Researcher: The target is the single-stranded DNA-binding protein from Ruminococcus, possibly just one domain of it.
Target sequence: MLNKFLVAGRMTADPEIKTVGDNRLCKFTIACERPKRKGEEKTETDFFTCTAWNRNADVVVDWFGKGDIITLVGAVHINQYEKNGEKRNSTEVKVEEIHFSGGKKNNNTNAGSDEEPLF
Starting design, a 64-residue minibinder: GSRTRLLRVVFDRENTSDAMLARMRRYLKRLVRRDYGLSEDEGVDVIPEYGDDTITLDAYRYDQ

This is the structural model for those sequences.
């Protein structure tokens, strides 16, 4: 069955990676501003919780930080869990592909290393 | 020979330098080799595919 979700947004924090069994997991959130409606002072922002496993987790952690734009192709997974005796749903984007949507190209990529440019 | 695609990353063609692609290709090879405990002699390749607006890097492990 088709389950595809395409989204671009900004990393809300530096990503962290952890080991889960024999696998690596990176859980991160991206902020996606909606188009500003006419006459409004601020935009609405959608926040998507994303999960990347293994090599995809490594790419996120090694190449993206807080404020960076990341573009994702993934699938929406709805996980059921229990909190305080109540069943609840957690909606997550499982990362399948990572797209580099463009770099920070304003000559301030001096991180004091040979890792520039990231793009 | 058979091969298994292990990872895909995609770049915007217009804003991606050859140096950036080379750096990412080296990184992806290193990443796959680490995961599988492979030497530099063992069958890992990162294959670029050039589209109209994108460059796709696919990392493969070869069985032979």
């Amino acid at each position: 069955m088709l389950n595809k979700f395409l989204v671009a947004g900004r990393m809300t924090a530096d990503p962290e990676i952890k080991t889960v069994g024999d696998n690596r997991l990176c859980k991160f959130t991206i902020a996606c501003e909606r188009p500003k409606r006419k006459g409004e002072e601020k935009t609405e922002t959608d926040f998507f919780t994303c999960t990347a496993w293994n090599r995809n987790a490594d790419v996120v952690v090694d190449w993206f930080g807080k404020g960076d734009i990341i573009t994702l192709v993934g699938a929406v997974h709805i996980n059921q869990y229990e909190k305080n005796g109540e069943k609840r749903n957690s909606t997550e984007v499982k990362v399948e592909e990572i797209h580099f949507s463009g770099g920070k190209k304003n000559n301030n990529t001096n991180a004091g290393s040979d890792e520039e440019p990231l793009f | 020979g058979s091969r298994t695609r292990l990872l895909r990353v995609v770049f915007d063609r217009e804003n991606t330098s050859d140096a950036m692609l080379a750096r990412m290709r080296r990184y992806l090879k290193r990443l796959v080799r680490r995961d599988y405990g492979l030497s530099e002699d063992e069958g890992v390749d990162v294959i670029p595919e050039y589209g109209d607006d994108t460059i796709t890097l696919d990392a493969y492990r070869y069985d032979q």
Every gain, loss or tie discussed here is a computed estimate, as are the structures; none of it is measured.

Researcher: The first trial makes two mutations together: Val10→Ile in the binder's first strand and Asp35→Glu in its first helix. In terms of binding, is this variant an improvement or a regression over the working design, which for now is the starting design?

Modeller: A regression, by prediction. The contacts don't explain it. Val10 pairs backbone to backbone with the target's Ile98 and Phe100 and its side chain rests against His99; Ile10 does all of that too. Asp35 forms salt bridges with the target's Arg24 and Arg55, and Glu35 keeps both while also touching Arg55. The binder's Tyr36 even gains a hydrogen bond to Arg55. Since the mutations come together, neither can be blamed alone. The starting design stays as the working design.

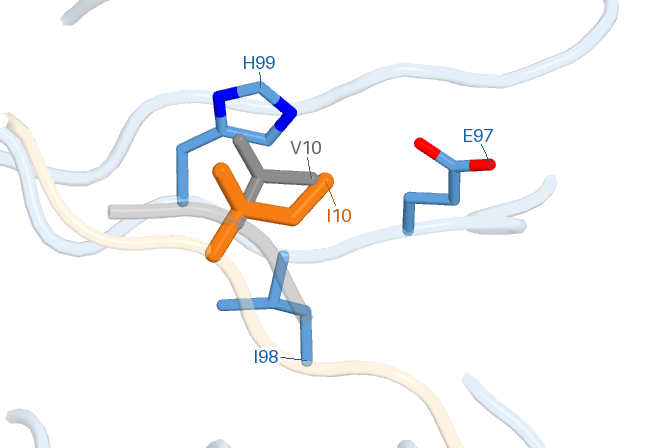
Close-up of Val10→Ile, with the old side chain in gray, the new one in orange and the target's Glu97, Ile98 and His99 in blue. Throughout, dashed lines are the polar contacts of just the one model drawn; the discussion ignores those that don't recur across predictions.

Researcher: Next is Leu31→Ala, in the binder's first helix. Explain what it does to the binding of the binder.

Modeller: It is predicted to impair binding severely. Leu31 sits against the target's Arg55 and Asp58, covering the carbon-rich parts of both side chains. With Ala31 the model no longer places the binder reliably, so there are no new contacts to compare. A reasonable inference is that alanine is too small to fill the space leucine occupies. Leu31 stays.

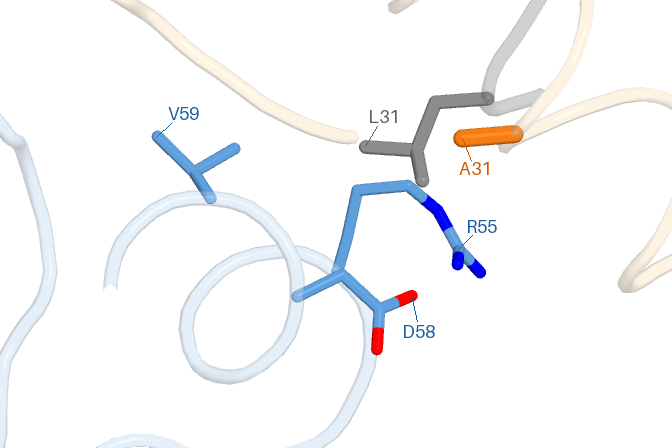
Close-up of Leu31→Ala, with the target's Arg55, Asp58 and Val59.

Researcher: Now Leu6→Glu, at the start of the first strand. If you tried it in the binder, what outcome for binding would you anticipate?

Modeller: An improvement, according to the model. Leu6 touches the target only through its backbone, which hydrogen-bonds to Arg55. Glu6 keeps that bond and adds a salt bridge from its side chain to the same arginine. The likely benefit is simple charge pairing: a negative side chain now faces a positive one, where leucine had nothing to offer. Glu6 joins the working design.

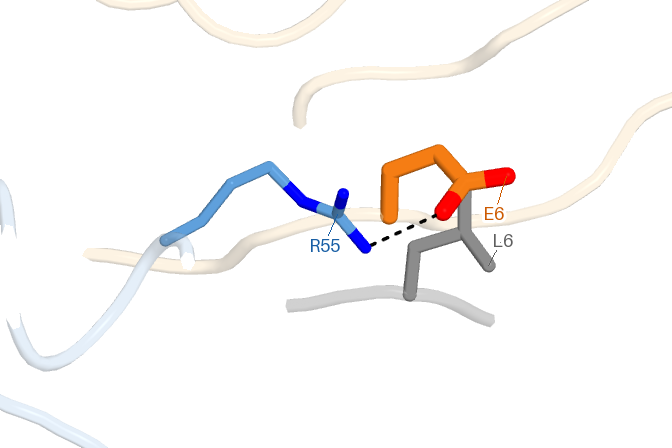
Close-up of Leu6→Glu beside the target's Arg55.

Researcher: Arg26→Ile is next, in the first helix. Suppose it were present. Would this binder become a poorer binder of the target?

Modeller: No, it is predicted to be about as good as before. Arg26 lies at the fringe, only marginally in contact with Asp114, Glu116 and Pro117 near the target's C-terminal end. Ile26 has no lasting contact there. Arginine's charge could in principle suit those acidic residues, but so slight a contact probably contributes little. Arg26 stays in the working design.

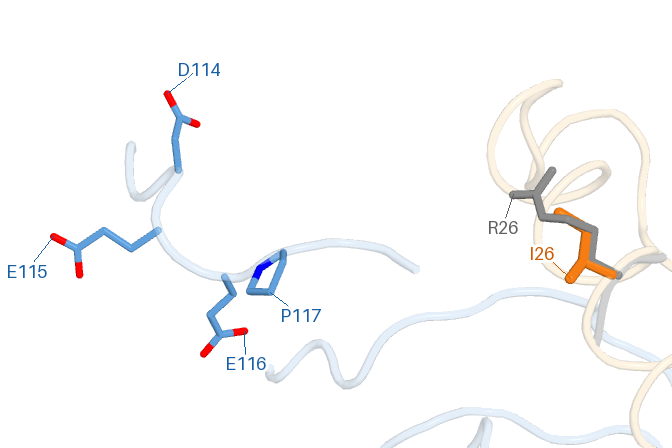
Close-up of Arg26→Ile, with the target's Asp114, Glu115, Glu116 and Pro117.

Researcher: Back to position 10 in the strand, this time with Val10→Gln alone. Would you please tell me where this variant stands relative to the working design in terms of binding the target?

Modeller: Far behind it, in the predictions. Yet the listed contacts survive: Gln10 still pairs through its backbone with Ile98 and Phe100 and still lies against His99, and the binder's Met20 gains contact with Phe100. So the contacts don't account for the drop. One tentative inference is that a polar amide is a poor replacement for valine's greasy side chain here. Val10 stays.

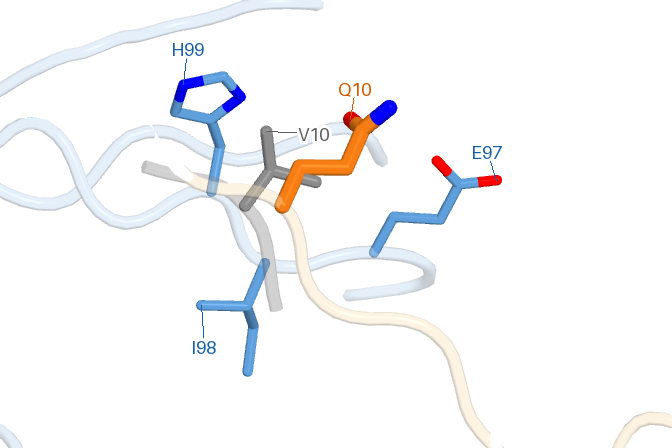
Close-up of Val10→Gln, with the target's Glu97, Ile98 and His99.

Researcher: Further along the same strand is Asp12→Tyr. We are trying to decide which designs to keep, so may I ask whether this variant should bind the target worse than the working design?

Modeller: No, it is expected to bind better. Asp12 pairs through its backbone with Phe100 and touches Ser101. Tyr12 keeps both contacts, then adds a hydrogen bond to His99 and packing against it. The binder's Asn15 also moves into play, hydrogen-bonding to the backbone of Ser101 and resting on that residue. The gain plausibly comes from size and aromaticity, since tyrosine can cover far more of this surface than aspartate. Tyr12 is carried forward alongside Glu6.

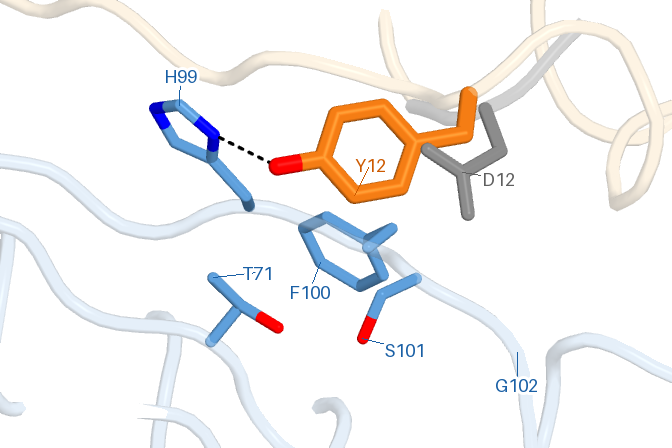
Close-up of Asp12→Tyr, with the target's Thr71, His99, Phe100, Ser101 and Gly102.

Researcher: That makes Asn15 interesting. It sits in the loop after the strand, and the trial is Asn15→His. In terms of binding, is this an improvement or a regression over the working design?

Modeller: Neither; the two are predicted to perform on par. Asn15's side chain hydrogen-bonds to the backbone of Ser101 and lies against Ser101 and Gly102. His15 keeps the packing and loses the hydrogen bond. The inference is that this particular bond, out in a loop, is worth little. Asn15 stays.

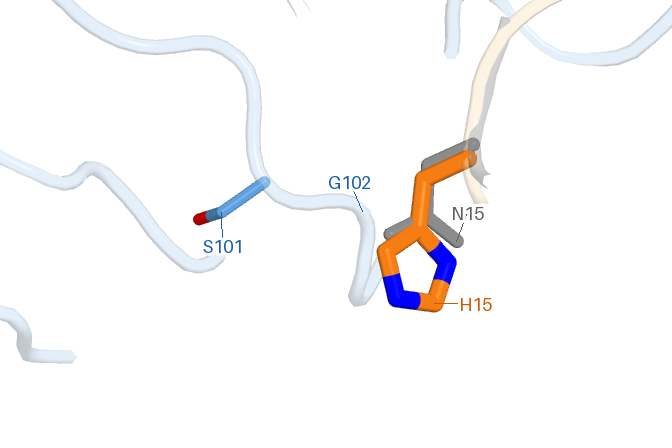
Close-up of Asn15→His, with the target's Ser101 and Gly102.

Researcher: Position 31 again, now going larger with Leu31→Trp. Explain what it does to the binding of the binder.

Modeller: It is predicted to impair binding severely. As before, Leu31 rests on Arg55 and Asp58, and with Trp31 the model again finds no dependable placement, leaving no contacts to read. Alanine is smaller than leucine and tryptophan much bulkier, and both fare far worse, so the space here probably suits a side chain of about leucine's size. Leu31 stays.

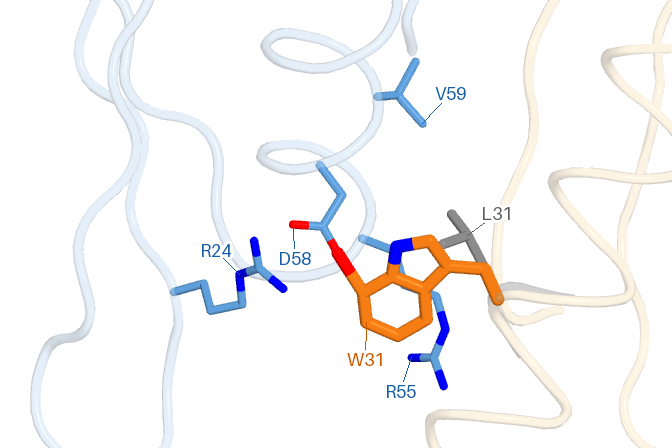
Close-up of Leu31→Trp, with the target's Arg24, Arg55, Asp58 and Val59.

Researcher: Next is Tyr27→Phe, in the middle of the helix. It removes only a hydroxyl group. If you tried it, what outcome for binding would you anticipate?

Modeller: A decline, by prediction. Tyr27's side chain hydrogen-bonds to the backbone of Asp58 and Val59 and to Asp62, while its ring packs against Val59, Asp62 and Trp63. Phe27 keeps that packing and also touches Asp58, but every one of the hydrogen bonds goes. Because the ring remains, the lost hydroxyl is the likely cause. Tyr27 stays.

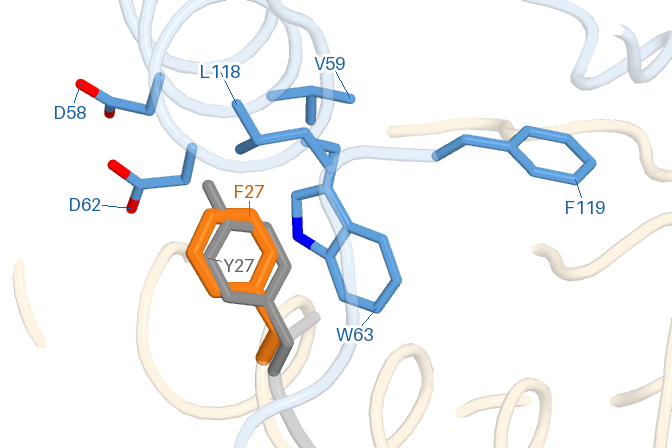
Close-up of Tyr27→Phe, with the target's Asp58, Val59, Asp62, Trp63, Leu118 and Phe119.

Researcher: Now a pair: Tyr12→His in the strand and Arg34→Phe in the helix. Suppose both were present. Would this binder become a poorer binder of the target?

Modeller: Yes, a poorer one, the model suggests. His12 reproduces all of Tyr12's contacts with His99, Phe100 and Ser101. Arg34, though near the target's like-charged Arg24, has a salt bridge with Asp58, and Phe34 has no stable contact at all. Tyr27 also loses its hydrogen bond and packing at Val59, while Val10 gains contact with Glu97. The lost salt bridge is the more likely culprit, but the pair doesn't isolate it. Tyr12 and Arg34 both stay.

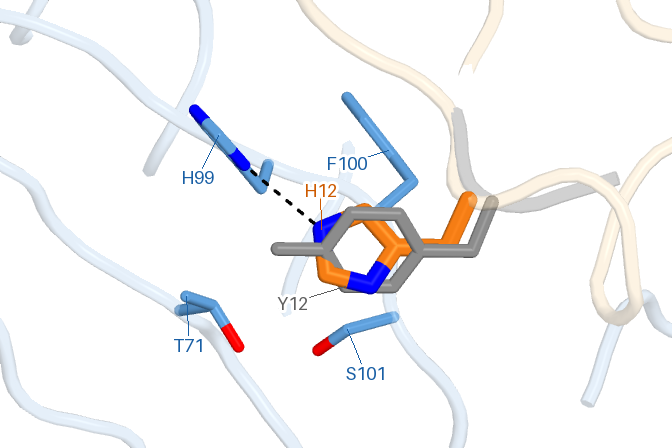
Close-up of Tyr12→His, with the target's Thr71, His99, Phe100 and Ser101.

Researcher: Another pair, both in the strand: Leu7→Ile and Phe11→Leu. Where does this variant stand relative to the working design in terms of binding the target?

Modeller: Ahead of it, by prediction. Leu7 packs on Arg55, and Ile7 reaches Asn56 as well. Phe11 packs on Phe100, and so does the smaller Leu11. Elsewhere the picture is mixed: Met20 gains contact with Phe100, but Tyr12 loses its backbone pairing with Phe100, Asn15 loses its packing on Ser101, and Asp35 no longer packs on Arg55 and now lies near the like-charged Asp58. These changes don't clearly explain the gain, and the credit can't be divided between the two mutations. Both are carried forward, joining Glu6 and Tyr12.

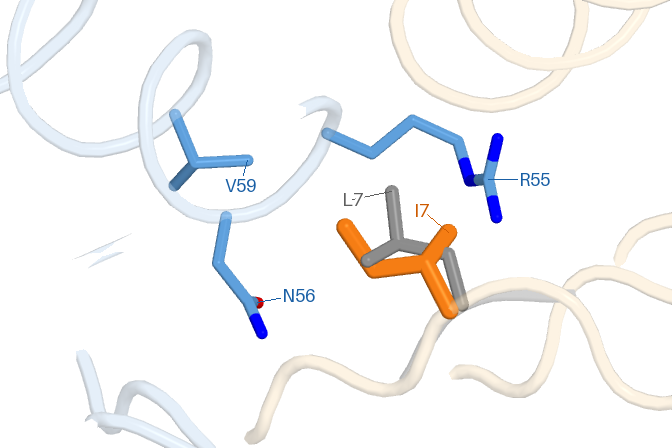
Close-up of Leu7→Ile, with the target's Arg55, Asn56 and Val59.

Researcher: The next trial combines Asn15→Ile in the loop with Tyr27→Leu in the helix. Should this variant bind the target worse than the working design?

Modeller: Yes, much worse, according to the predictions. Ile15 settles against Ser101 and Gly102, where Asn15 now makes only marginal contact. Leu27, however, touches only Asp62, giving up Tyr27's hydrogen bonds and its packing on Val59 and Trp63. Arg8 also loses its salt bridge with Glu97, and Val9 its contact with Val59, although Tyr12 regains its backbone pairing with Phe100. Losing both the hydroxyl and the ring at position 27 probably matters most, though the pair leaves that unproven. Asn15 and Tyr27 stay.

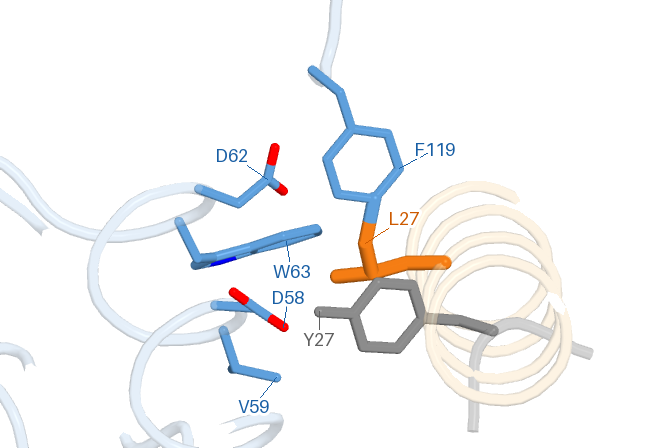
Close-up of Tyr27→Leu, with the target's Asp58, Val59, Asp62, Trp63 and Phe119.

Researcher: Then Val9→Ser, in the strand. Is it an improvement or a regression over the working design?

Modeller: A regression, and a large one in the predictions. Val9 packs against Val59 and Phe100, both hydrophobic. With Ser9 the model can't settle on a placement, so the new contacts are unknown. Serine is smaller and polar, and is probably a poor partner for that greasy surface. Val9 stays.

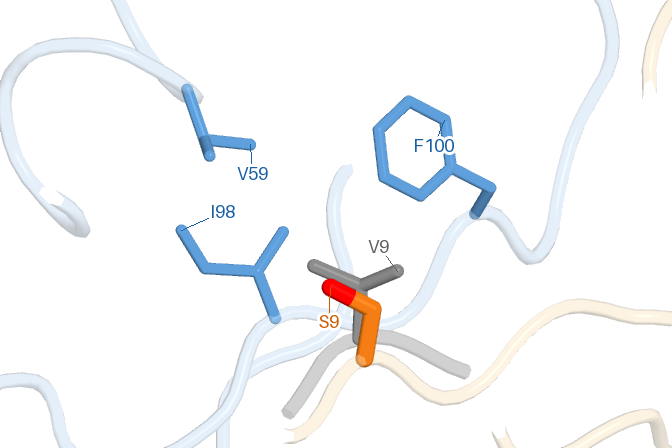
Close-up of Val9→Ser, the variant laid onto the earlier design's pose, with the target's Val59, Ile98 and Phe100.

Researcher: The same position comes up again in a pair, Val9→Leu with Leu11→Asp. Explain what these do to the binding of the binder.

Modeller: Together they are predicted to impair binding severely. Val9 covers Val59 and Phe100, and Leu11 also packs on Phe100. The variant has no trustworthy placement, so its contacts can't be compared. A charged aspartate facing an aromatic ring is a likely problem, but the trial can't show how much Leu9 contributes. Val9 and Leu11 stay.

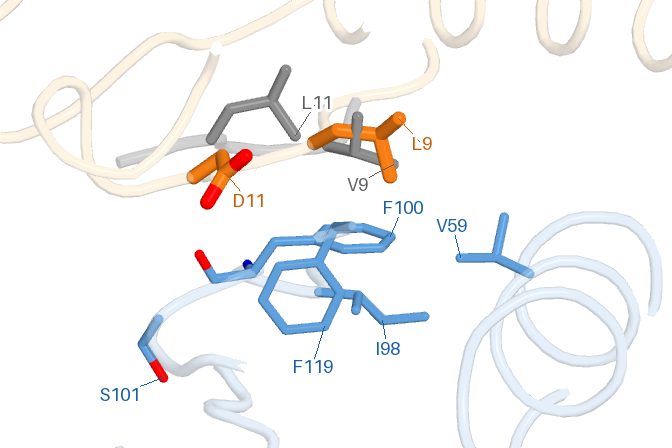
Close-up of Val9→Leu and Leu11→Asp, the variant laid onto the earlier design's pose, with the target's Val59, Ile98, Phe100, Ser101 and Phe119.

Researcher: Now Ser17→Ala, in the loop before the helix. What outcome for binding would you anticipate?

Modeller: Essentially no change, by the model's estimate. Neither Ser17 nor Ala17 has a lasting contact with the target, which fits the result. Val9 does lose its contact with Val59 in this model, without a visible penalty. Ser17 stays.

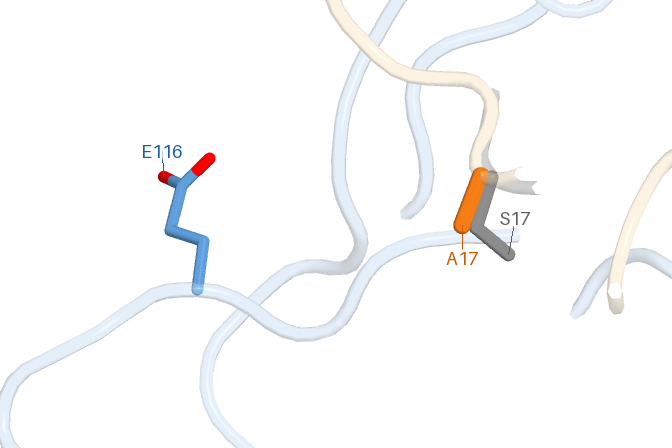
Close-up of Ser17→Ala, with the target's Glu116.

Researcher: And Arg23→Phe, in the helix. Would this binder become a poorer binder of the target?

Modeller: No, it is predicted to be about as good as before. Arg23 packs on Trp63; Phe23 does too, and also reaches Glu116 and Pro117. Against that, Val9 loses Val59, Met20 loses Phe100, and Tyr27 loses its hydrogen bond to the backbone of Asp58. Gains and losses may roughly cancel. Arg23 stays.

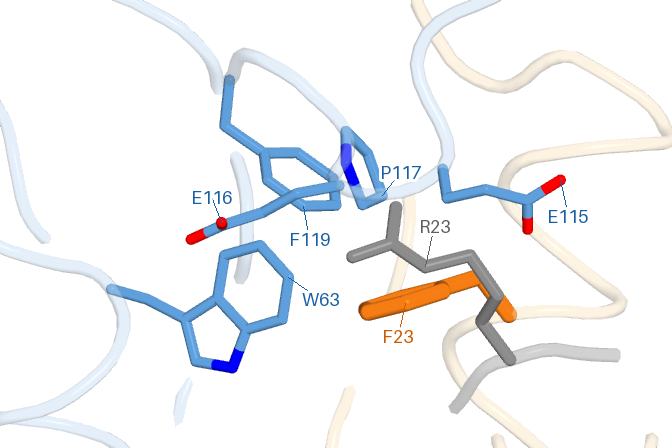
Close-up of Arg23→Phe, with the target's Trp63, Glu115, Glu116, Pro117 and Phe119.

Researcher: That completes the trials. Which design is best overall?

Modeller: The working design with Leu6→Glu, Leu7→Ile, Phe11→Leu and Asp12→Tyr. It is predicted to bind far better than the starting design, and the model is confident of its interface.
Final design: GSRTREIRVVLYRENTSDAMLARMRRYLKRLVRRDYGLSEDEGVDVIPEYGDDTITLDAYRYDQ

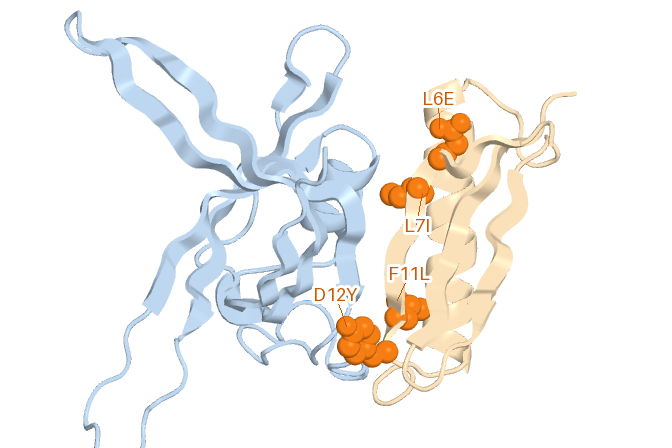
The whole final complex, with the target in pale blue, the binder in pale orange and the side chains that differ from the start as orange spheres.

Researcher: So what does this target want from a binder?

Modeller: The predictions favor a strand and a helix working together. In the strand, position 6 wants a negative charge for Arg55. Position 9 wants valine against Val59 and Phe100; serine fares far worse, and leucine was tried only beside Leu11→Asp. Position 10 is best left as valine, with glutamine to be avoided. Position 12 favors tyrosine over aspartate, for His99 and Ser101. Isoleucine at 7 and leucine at 11 help as a pair, with their separate shares unknown.

Researcher: And the helix?

Modeller: Position 27 wants tyrosine, for both its ring and its hydroxyl. Position 31 wants leucine, neither smaller nor much larger. Arg34 pairs with Asp58 and Asp35 with Arg24 and Arg55, so keeping those charges looks prudent, though both positions were changed only in pairs. Met20 and Met24, never varied, cover Trp63 and Phe100. Positions 15, 17, 23 and 26 each tolerate the one single mutation tried there, so they offer room for change but no predicted gain so far. Above all, avoid putting polar or charged side chains where the strand meets Phe100, and avoid trading away Tyr27's hydrogen bonds.